# Mutating a minibinder against holo-[acyl-carrier-protein] synthase

The target is holo-[acyl-carrier-protein] synthase from a Bacillota bacterium.

Target sequence: MIKGLGIDIIEIGRIESLLKTRGEAARKRLFTPHELACCGRAVHRLAGRFAAKEAFFKALGTGLRRYNWQEIEVHNDPLGAPHFQFSPRVQAYLAEKGVTKTHLTIAHSKEYAVAQVILEGDEEE

Starting binder sequence: SKAPLTKAEWELAEEGLLVFMQQNGIKSISLRPDGDNVILDIEGKEIKMTAKELIKFVREVLASNQ

Backbone model:
């Protein structure tokens, strides 16, 4: 069954401005080393990951503000599709909430990145 | 089952809520079940409603987006 849905739309220019004004400290706080290596300085890709993490937090309905943004990582599979990887703490929290699968979609245009997150659990209700 | 929405209804809500966000300049929405109801969160403001109310709202949004 579906446990939650989150949708987040981010202006790419906002992310660009944030990274310019806050520099490498912002990059290291918001993105994992793997994400930075994968995206480089492609701001539109980083904006997609930012939106993905925001959508994920919203789908859970609680502020995962207890957890670092470093504990949530976006990877691409060999076909280029994005997927989440989570720290053990976040995995445990998802299991506690009955979430067994996460679905992530990221799209972008020239100006915006959009992320959609669906949290799915087993039919154990 | 205690699921307030079917899988098809979740897909409809996803589509309609995205359209609603685009039409109104909204940047963040979430939707989650709450017993027999749902909680719709629009940029931090939580609104509890029935599944029927949500689906009616989403269908109206989609119908207006011709």
């Amino acid at each position: 069954m579906i446990k939650g849905l989150g949708i987040d739309i981010i202006e790419i220019g906002r992310i660009e401005s944030l990274l310019k004004t806050r520099g490498e400290a912002a990059r290291k706080r918001l993105f994992t080393p793997h994400e930075l290596a994968c995206c480089g300085r492609a701001v539109h890709r980083l904006a997609g990951r930012f939106a993905a993490k925001e959508a994920f937090f919203k789908a859970l309905g609680t502020g995962l503000r207890r957890y670092n943004w470093q504990e949530i990582e976006v990877h691409n599979d060999p076909l280029g599709a994005p997927h989440f990887q989570f720290s053990p703490r976040v995995q445990a929290y998802l299991a506690e909430k009955g979430v067994t699968k996460t679905h992530l979609t990221i799209a972008h245009s020239k100006e915006y990145a959009v992320a959609q997150v669906i949290l799915e659990g087993d039919e154990e209700e | 089952s205690k699921a307030p929405l079917t899988k098809a209804e979740w897909e409809l809500a996803e589509e309609g809520l995205l359209v609603f966000m685009q039409q109104n300049g909204i940047k963040s929405i979430s939707l989650r079940p709450d017993g027999d109801n749902v909680i719709l969160d629009i940029e931090g403001k939580e609104i509890k409603m029935t599944a029927k109310e949500l689906i009616k709202f989403v269908r109206e949004v989609l119908a207006s987006n011709q």

All structures and effects on binding here are computed predictions, not measurements.

## Glu46Asp

Problem: The starting binder is the first template, the best design so far on which each mutant is built. Its Glu46, in the third strand, has no lasting contact with the target. Does predicted binding survive Glu46Asp intact?

Solution: No, it is predicted to weaken. Aspartate keeps the charge on a shorter side chain and likewise finds no steady partner, so the contacts do not explain the loss.

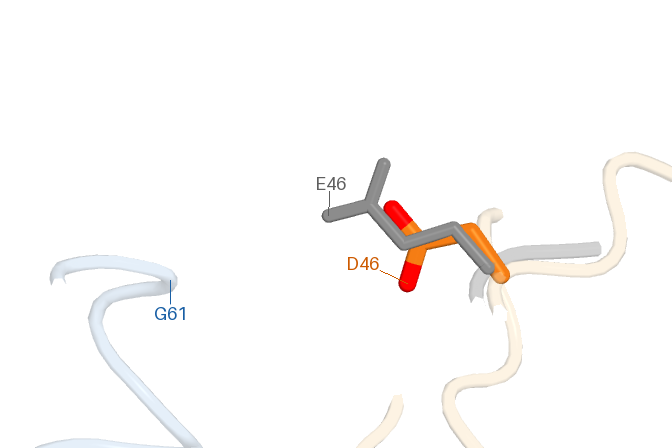
Glu46Asp with target Gly61, showing the old side chain in gray, the new one in orange and the target in blue. In every panel, a dashed line is a polar contact in that particular model; the text follows the consensus of the predictions, so the two can differ.

## Ser1Ala + Arg32Pro

Problem: The binder's terminal Ser1 grazes target Met1, and its first-strand Arg32 brushes target Lys3, Gly4, Ala59 and Gly61. Determine whether Ser1Ala + Arg32Pro retains, exceeds or falls short of the template's predicted binding.

Solution: It falls far short, with no reliable bound arrangement predicted. Proline lacks a backbone NH and may distort the strand that pairs with the target, though neither mutation is tested alone.

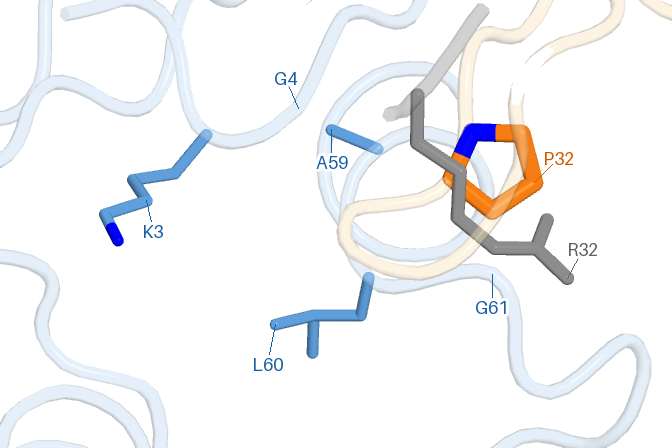
Arg32Pro with target Lys3, Gly4, Ala59, Leu60 and Gly61.

## Ile29Phe

Problem: Binder Ile29, in the first strand, shares a backbone hydrogen bond with target Ile7. Is modelled binding worse or better with Ile29Phe?

Solution: Much worse. Phe29 keeps the bond and rests against target Leu5 and Ile7, while binder Ser28 meets target Asp8. However, binder Glu14 loses its packing against target Gln116, as does binder Leu31 against target Leu5. The bulky ring probably displaces its neighbours.

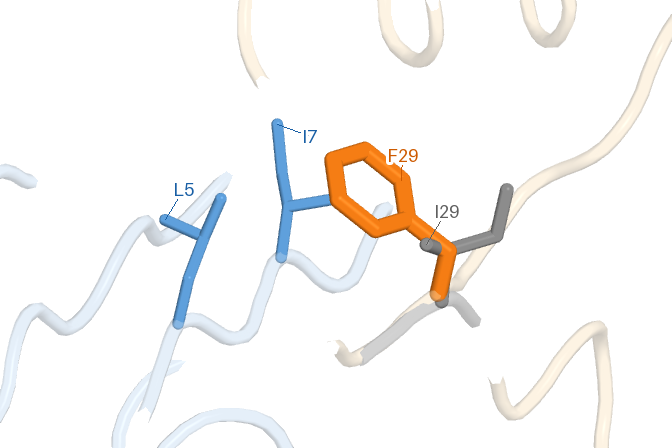
Ile29Phe with target Leu5 and Ile7.

## Leu18Arg

Problem: Leu18, in the binder's first helix, lies against target Ile7. Is predicted binding lower or higher after Leu18Arg?

Solution: Lower. Arg18 hydrogen-bonds to target Gln116, binder Trp10 gains contact with target Gly4, and binder Ser28 bonds to target Asp8. These additions apparently cannot repay the loss of leucine's nonpolar cover over target Ile7.

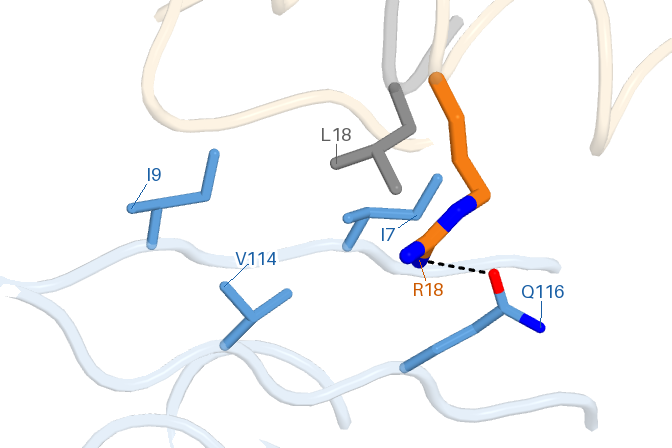
Leu18Arg with target Ile7, Ile9, Val114 and Gln116.

## Ile29Leu + Arg32Ser

Problem: In the binder's first strand, Ile29 pairs with the backbone of target Ile7, and Arg32 skims target Lys3, Gly4, Ala59 and Gly61. Does predicted binding survive Ile29Leu + Arg32Ser intact?

Solution: No, it drops sharply, and the binder cannot be placed with confidence. Leucine favors strands less than isoleucine does, but losing the arginine could matter as much.

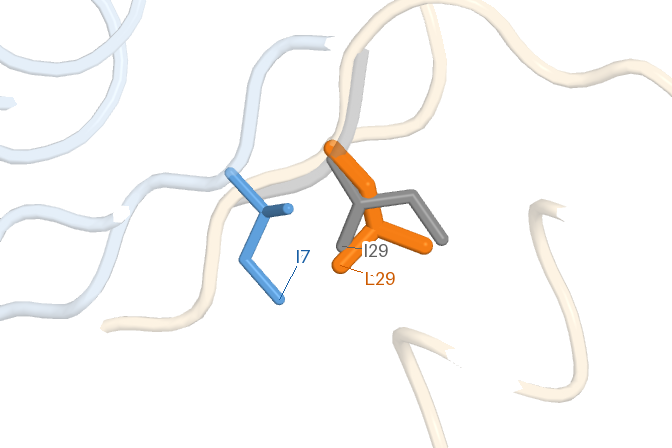
Ile29Leu overlaid on the template's pose, with target Ile7.

## Leu31Val + Pro33Phe

Problem: Binder Leu31 meets target Leu5 through both backbone and side chain, and Pro33, further along the first strand, leans on target Lys3. Determine whether Leu31Val + Pro33Phe retains, exceeds or falls short of the template's computed binding.

Solution: It falls short, and the binder sits differently. Val31 now bonds to and packs against target Ile7, while Phe33 covers target Leu5. The pairing seems to slip by two residues, perhaps because the ring prefers a nonpolar partner.

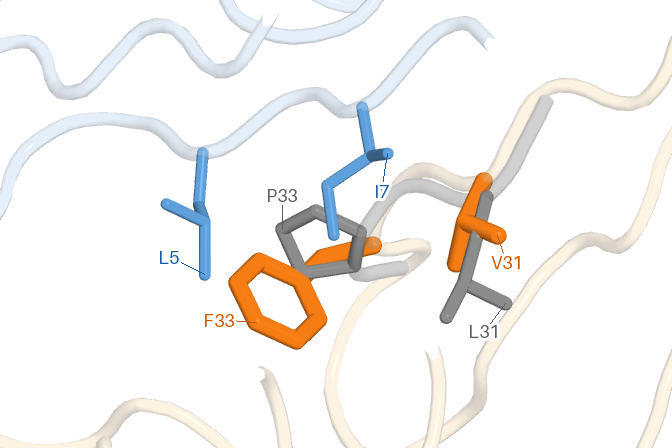
Leu31Val + Pro33Phe with target Leu5 and Ile7, the template overlaid on the mutant's pose.

## Ile29Val + Leu31Val

Problem: Binder Ile29 and Leu31 pair with the backbones of target Ile7 and Leu5, respectively, and the two leucines also pack together. Is predicted binding worse or better with Ile29Val + Leu31Val?

Solution: Neither; it is about the same, so the template stays. Both bonds and the packing persist, plausibly because valine, though smaller, is nonpolar and well suited to strands.

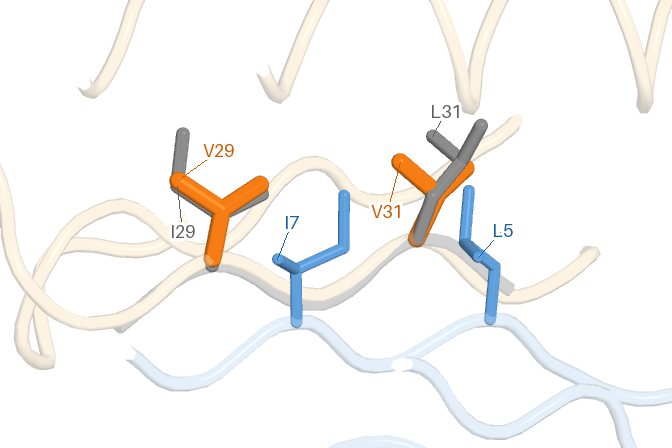
Ile29Val + Leu31Val with target Leu5 and Ile7.

## Leu31Ile

Problem: Leu31Ile moves a branch point in the binder residue that bonds to and lies against target Leu5. Is expected binding lower or higher afterwards?

Solution: Lower. Ile31 keeps both interactions, but binder Leu18 loses its packing against target Ile7. Valine, also branched near the backbone, is tolerated alongside Ile29Val, so isoleucine's extra bulk in that shape may be nudging the helix.

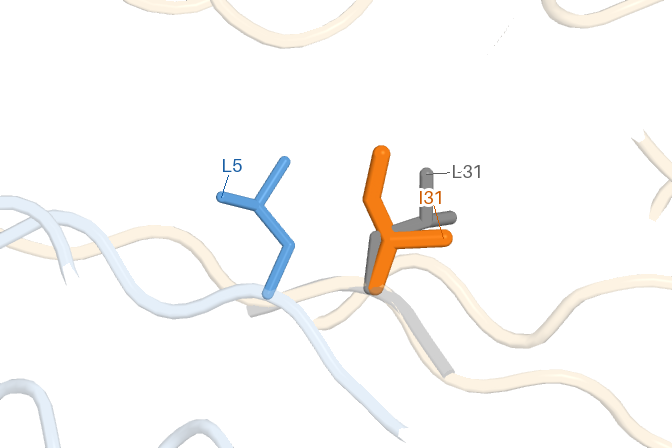
Leu31Ile with target Leu5.

## Ile29Ser

Problem: Ile29Ser puts a small polar side chain where the binder's first strand bonds to target Ile7. Does predicted binding survive intact?

Solution: No, it weakens greatly. The backbone bond remains, but binder Leu18 again comes away from target Ile7. Together with the phenylalanine result, this suggests that position 29 supports the surrounding packing best when nonpolar and moderate in size.

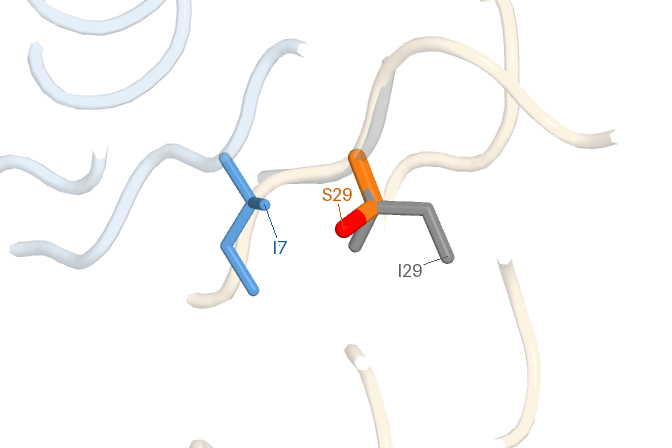
Ile29Ser with target Ile7.

## Gly44Glu

Problem: Gly44, in a binder loop, only just reaches target Lys58. Determine whether Gly44Glu retains, exceeds or falls short of the template's predicted binding.

Solution: It roughly retains it and is not carried forward. Glu44 forms a salt bridge with target Lys58, but the cost of shedding water and ordering flexible side chains may cancel the attraction.

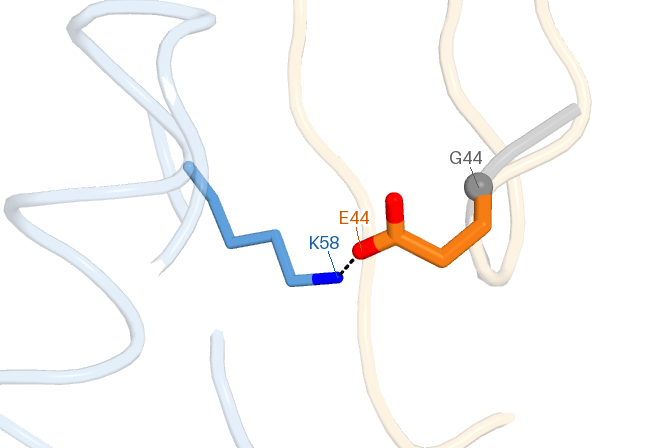
Gly44Glu with target Lys58.

## Met21Asn + Pro33Tyr

Problem: Met21, in the binder's first helix, covers target Ile7 and Ile9, while first-strand Pro33 touches target Lys3. Is modelled binding worse or better with Met21Asn + Pro33Tyr?

Solution: Far worse, and no trustworthy pose emerges. Short, polar asparagine is probably a poor match for two isoleucines, although the large tyrosine may share the blame.

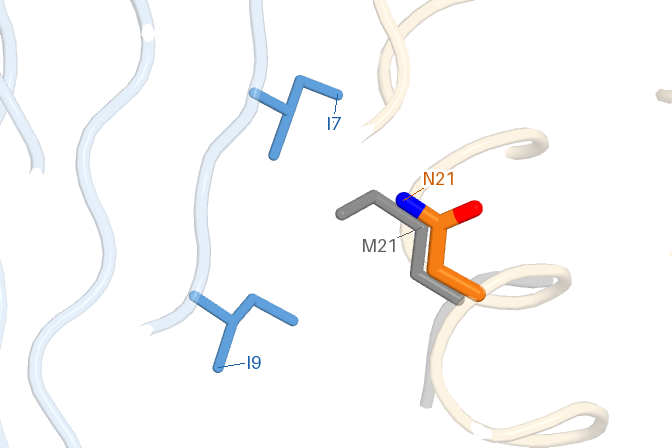
Met21Asn overlaid on the template's pose, with target Ile7 and Ile9.

## Ser28Asp

Problem: Ser28, in the binder's first strand, lightly contacts target Ile7, Asp8 and Lys58. Is predicted binding lower or higher after Ser28Asp?

Solution: Lower. Asp28 settles against target Lys58 but brings its negative charge close to target Asp8. That repulsion likely outweighs the added contact.

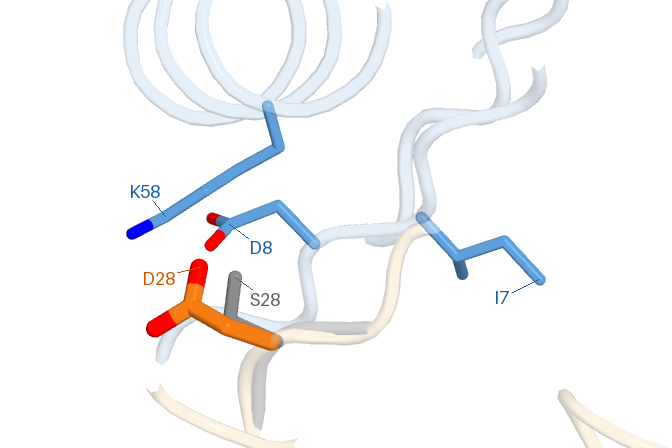
Ser28Asp with target Ile7, Asp8 and Lys58.

## Ala3Ser + Ser28Phe

Problem: Ala3, in the binder's opening loop, grazes target Met1, and binder Ser28 skims target Ile7, Asp8 and Lys58. Does computed binding survive Ala3Ser + Ser28Phe intact?

Solution: No, it weakens. Ser3 has no lasting partner, Phe28 lies against target Asp8 and Lys58, and binder Leu18 loses its hold on target Ile7. A large ring may fit this charged spot poorly, though its effect is not isolated.

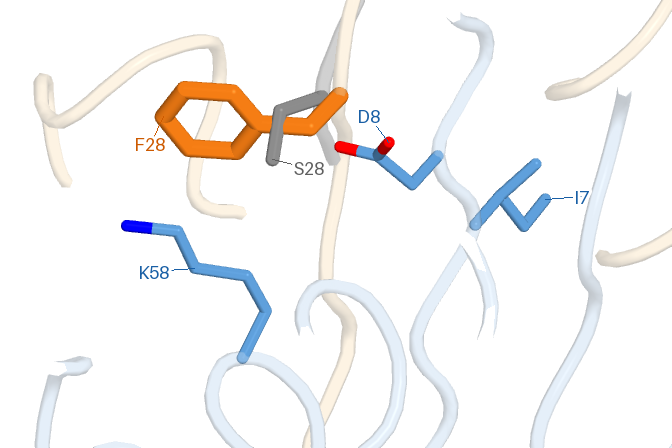
Ser28Phe with target Ile7, Asp8 and Lys58.

## Glu14Ala

Problem: Glu14, in the binder's first helix, rests against target Leu5 and Gln116. Determine whether Glu14Ala retains, exceeds or falls short of the template's predicted binding.

Solution: It exceeds it, and this mutant becomes the template. Ala14 keeps only the contact with target Leu5. Alanine favors helices and removes a charge beside a nonpolar surface, either of which could explain the gain.

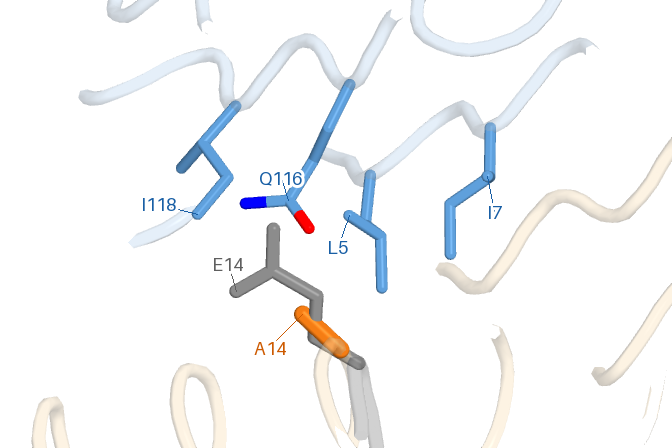
Glu14Ala with target Leu5, Ile7, Gln116 and Ile118.

## Lys7Tyr

Problem: Binder Lys7, in the first helix, forms a salt bridge with target Glu120. Is expected binding worse or better with Lys7Tyr?

Solution: Neither; it is essentially unchanged, and lysine stays. Tyr7 contacts target Met1, Ile2 and Glu120, hydrogen-bonding to that glutamate and to the methionine's backbone. These interactions seem only to make up for the lost salt bridge.

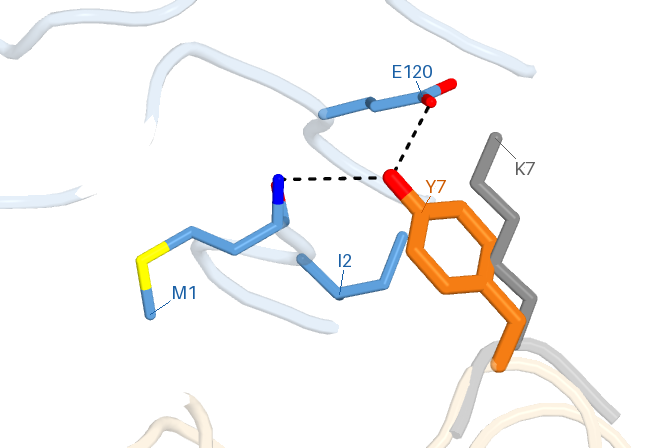
Lys7Tyr with target Met1, Ile2 and Glu120.

## Glu11Leu + Ile29Val

Problem: Glu11, in the binder's first helix, has no consistent target partner, while binder Ile29 pairs with the backbone of target Ile7. Is predicted binding lower or higher after Glu11Leu + Ile29Val?

Solution: Higher, and both mutations join Glu14Ala in the template. Leu11 brushes target Ile118, Val29 adds packing to its bond with target Ile7, and binder Ser28 hydrogen-bonds to target Asp8. A less charged helix face and a snugger strand may both help, but neither mutation is tested alone.

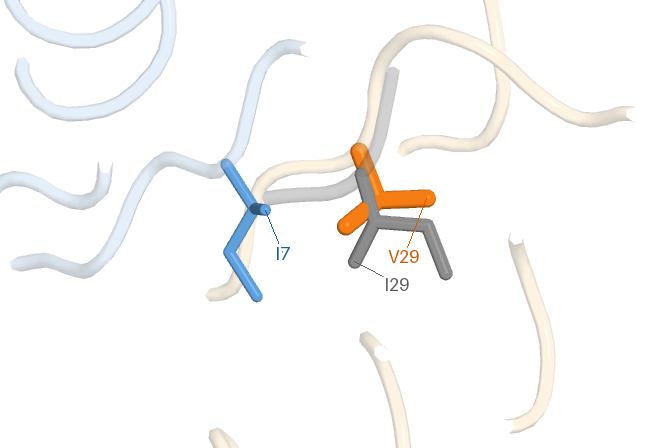
Ile29Val with target Ile7.

## Ala3Pro + Ser28Asp

Problem: In this template, loop residue Ala3 rests on target Met1, and strand residue Ser28 bonds to target Asp8. Does modelled binding survive Ala3Pro + Ser28Asp intact?

Solution: No, it weakens. Pro3 keeps its contact, and Asp28 forms a salt bridge with target Lys58 but sits near the like charge of target Asp8. Binder Val29 stops packing against target Ile7, and binder Ser30 loses its bond to the backbone of target Lys58. Repulsion is the likely cause, given the earlier result for Ser28Asp alone.

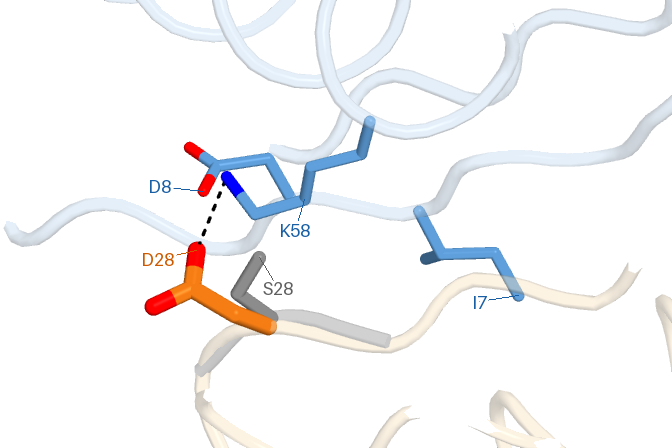
Ser28Asp with target Ile7, Asp8 and Lys58.

## Ser28Gln + Pro33Leu

Problem: Along the binder's first strand, Ser28 hydrogen-bonds to target Asp8 and Pro33 leans on target Lys3. Determine whether Ser28Gln + Pro33Leu retains, exceeds or falls short of the template's predicted binding.

Solution: It falls far short, leaving the binder's placement uncertain. Glutamine may be too long for serine's site, or losing proline may loosen the strand's end; the two effects cannot be separated.

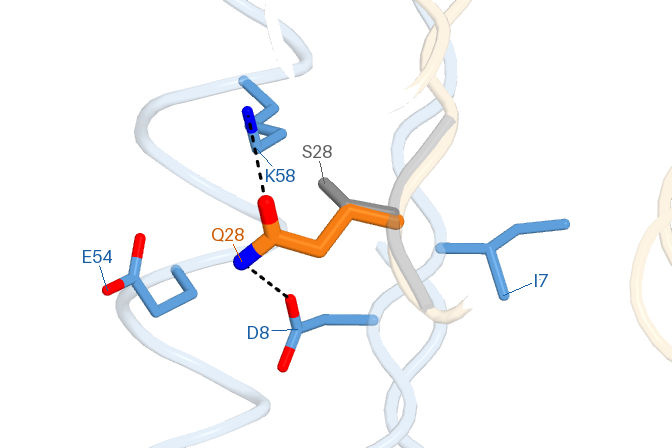
Ser28Gln with target Ile7, Asp8, Glu54 and Lys58.

## Glu11Leu + Glu14Ala + Ile29Val

The best design carries these three mutations. It is predicted to bind far better than the starting binder, with a confidently modelled interface.

Final sequence: SKAPLTKAEWLLAAEGLLVFMQQNGIKSVSLRPDGDNVILDIEGKEIKMTAKELIKFVREVLASNQ

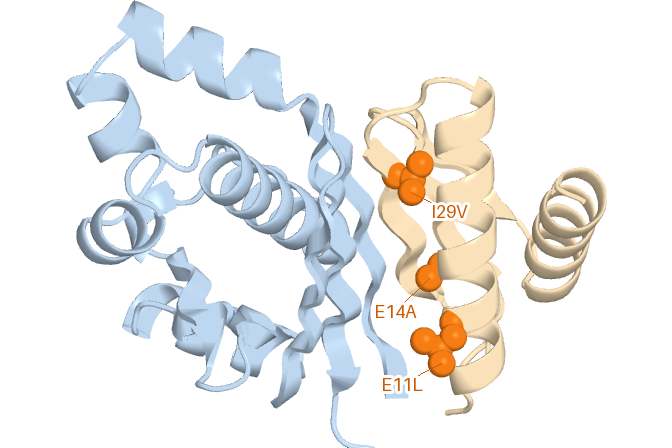
The final complex, with the target pale blue, the binder pale orange and the side chains of Glu11Leu, Glu14Ala and Ile29Val as orange spheres.

## What this target wants

The predictions favor a binder that pairs with the target's first strand, through backbone bonds from binder Lys27, Val29 and Leu31 to target Ile9, Ile7 and Leu5. Binder positions 29 and 31 suit modest nonpolar side chains, with valine and leucine in the best design. Small polar residues fit between the pairing positions: Ser28 bonds to target Asp8, and Ser30 to the backbone of target Lys58.

They also favor a nonpolar helix face over the same target strand, made of binder Trp10, Ala14, Leu18 and Met21, with Leu11 alongside. At the edges, binder Ala3 and Pro33 touch target Met1 and Lys3, and binder Lys7 forms salt bridges with target Glu120 and Glu123, although tyrosine serves about as well.

In the binder, the predictions argue against phenylalanine or serine at 29, isoleucine at 31, arginine at 18 and aspartate at 28 or 46. Paired mutations add more tentative warnings against larger residues at 28, asparagine at 21, and replacing Arg32 or Pro33. Preserving strand pairing and nonpolar packing appears to matter more than adding a hydrogen bond or salt bridge.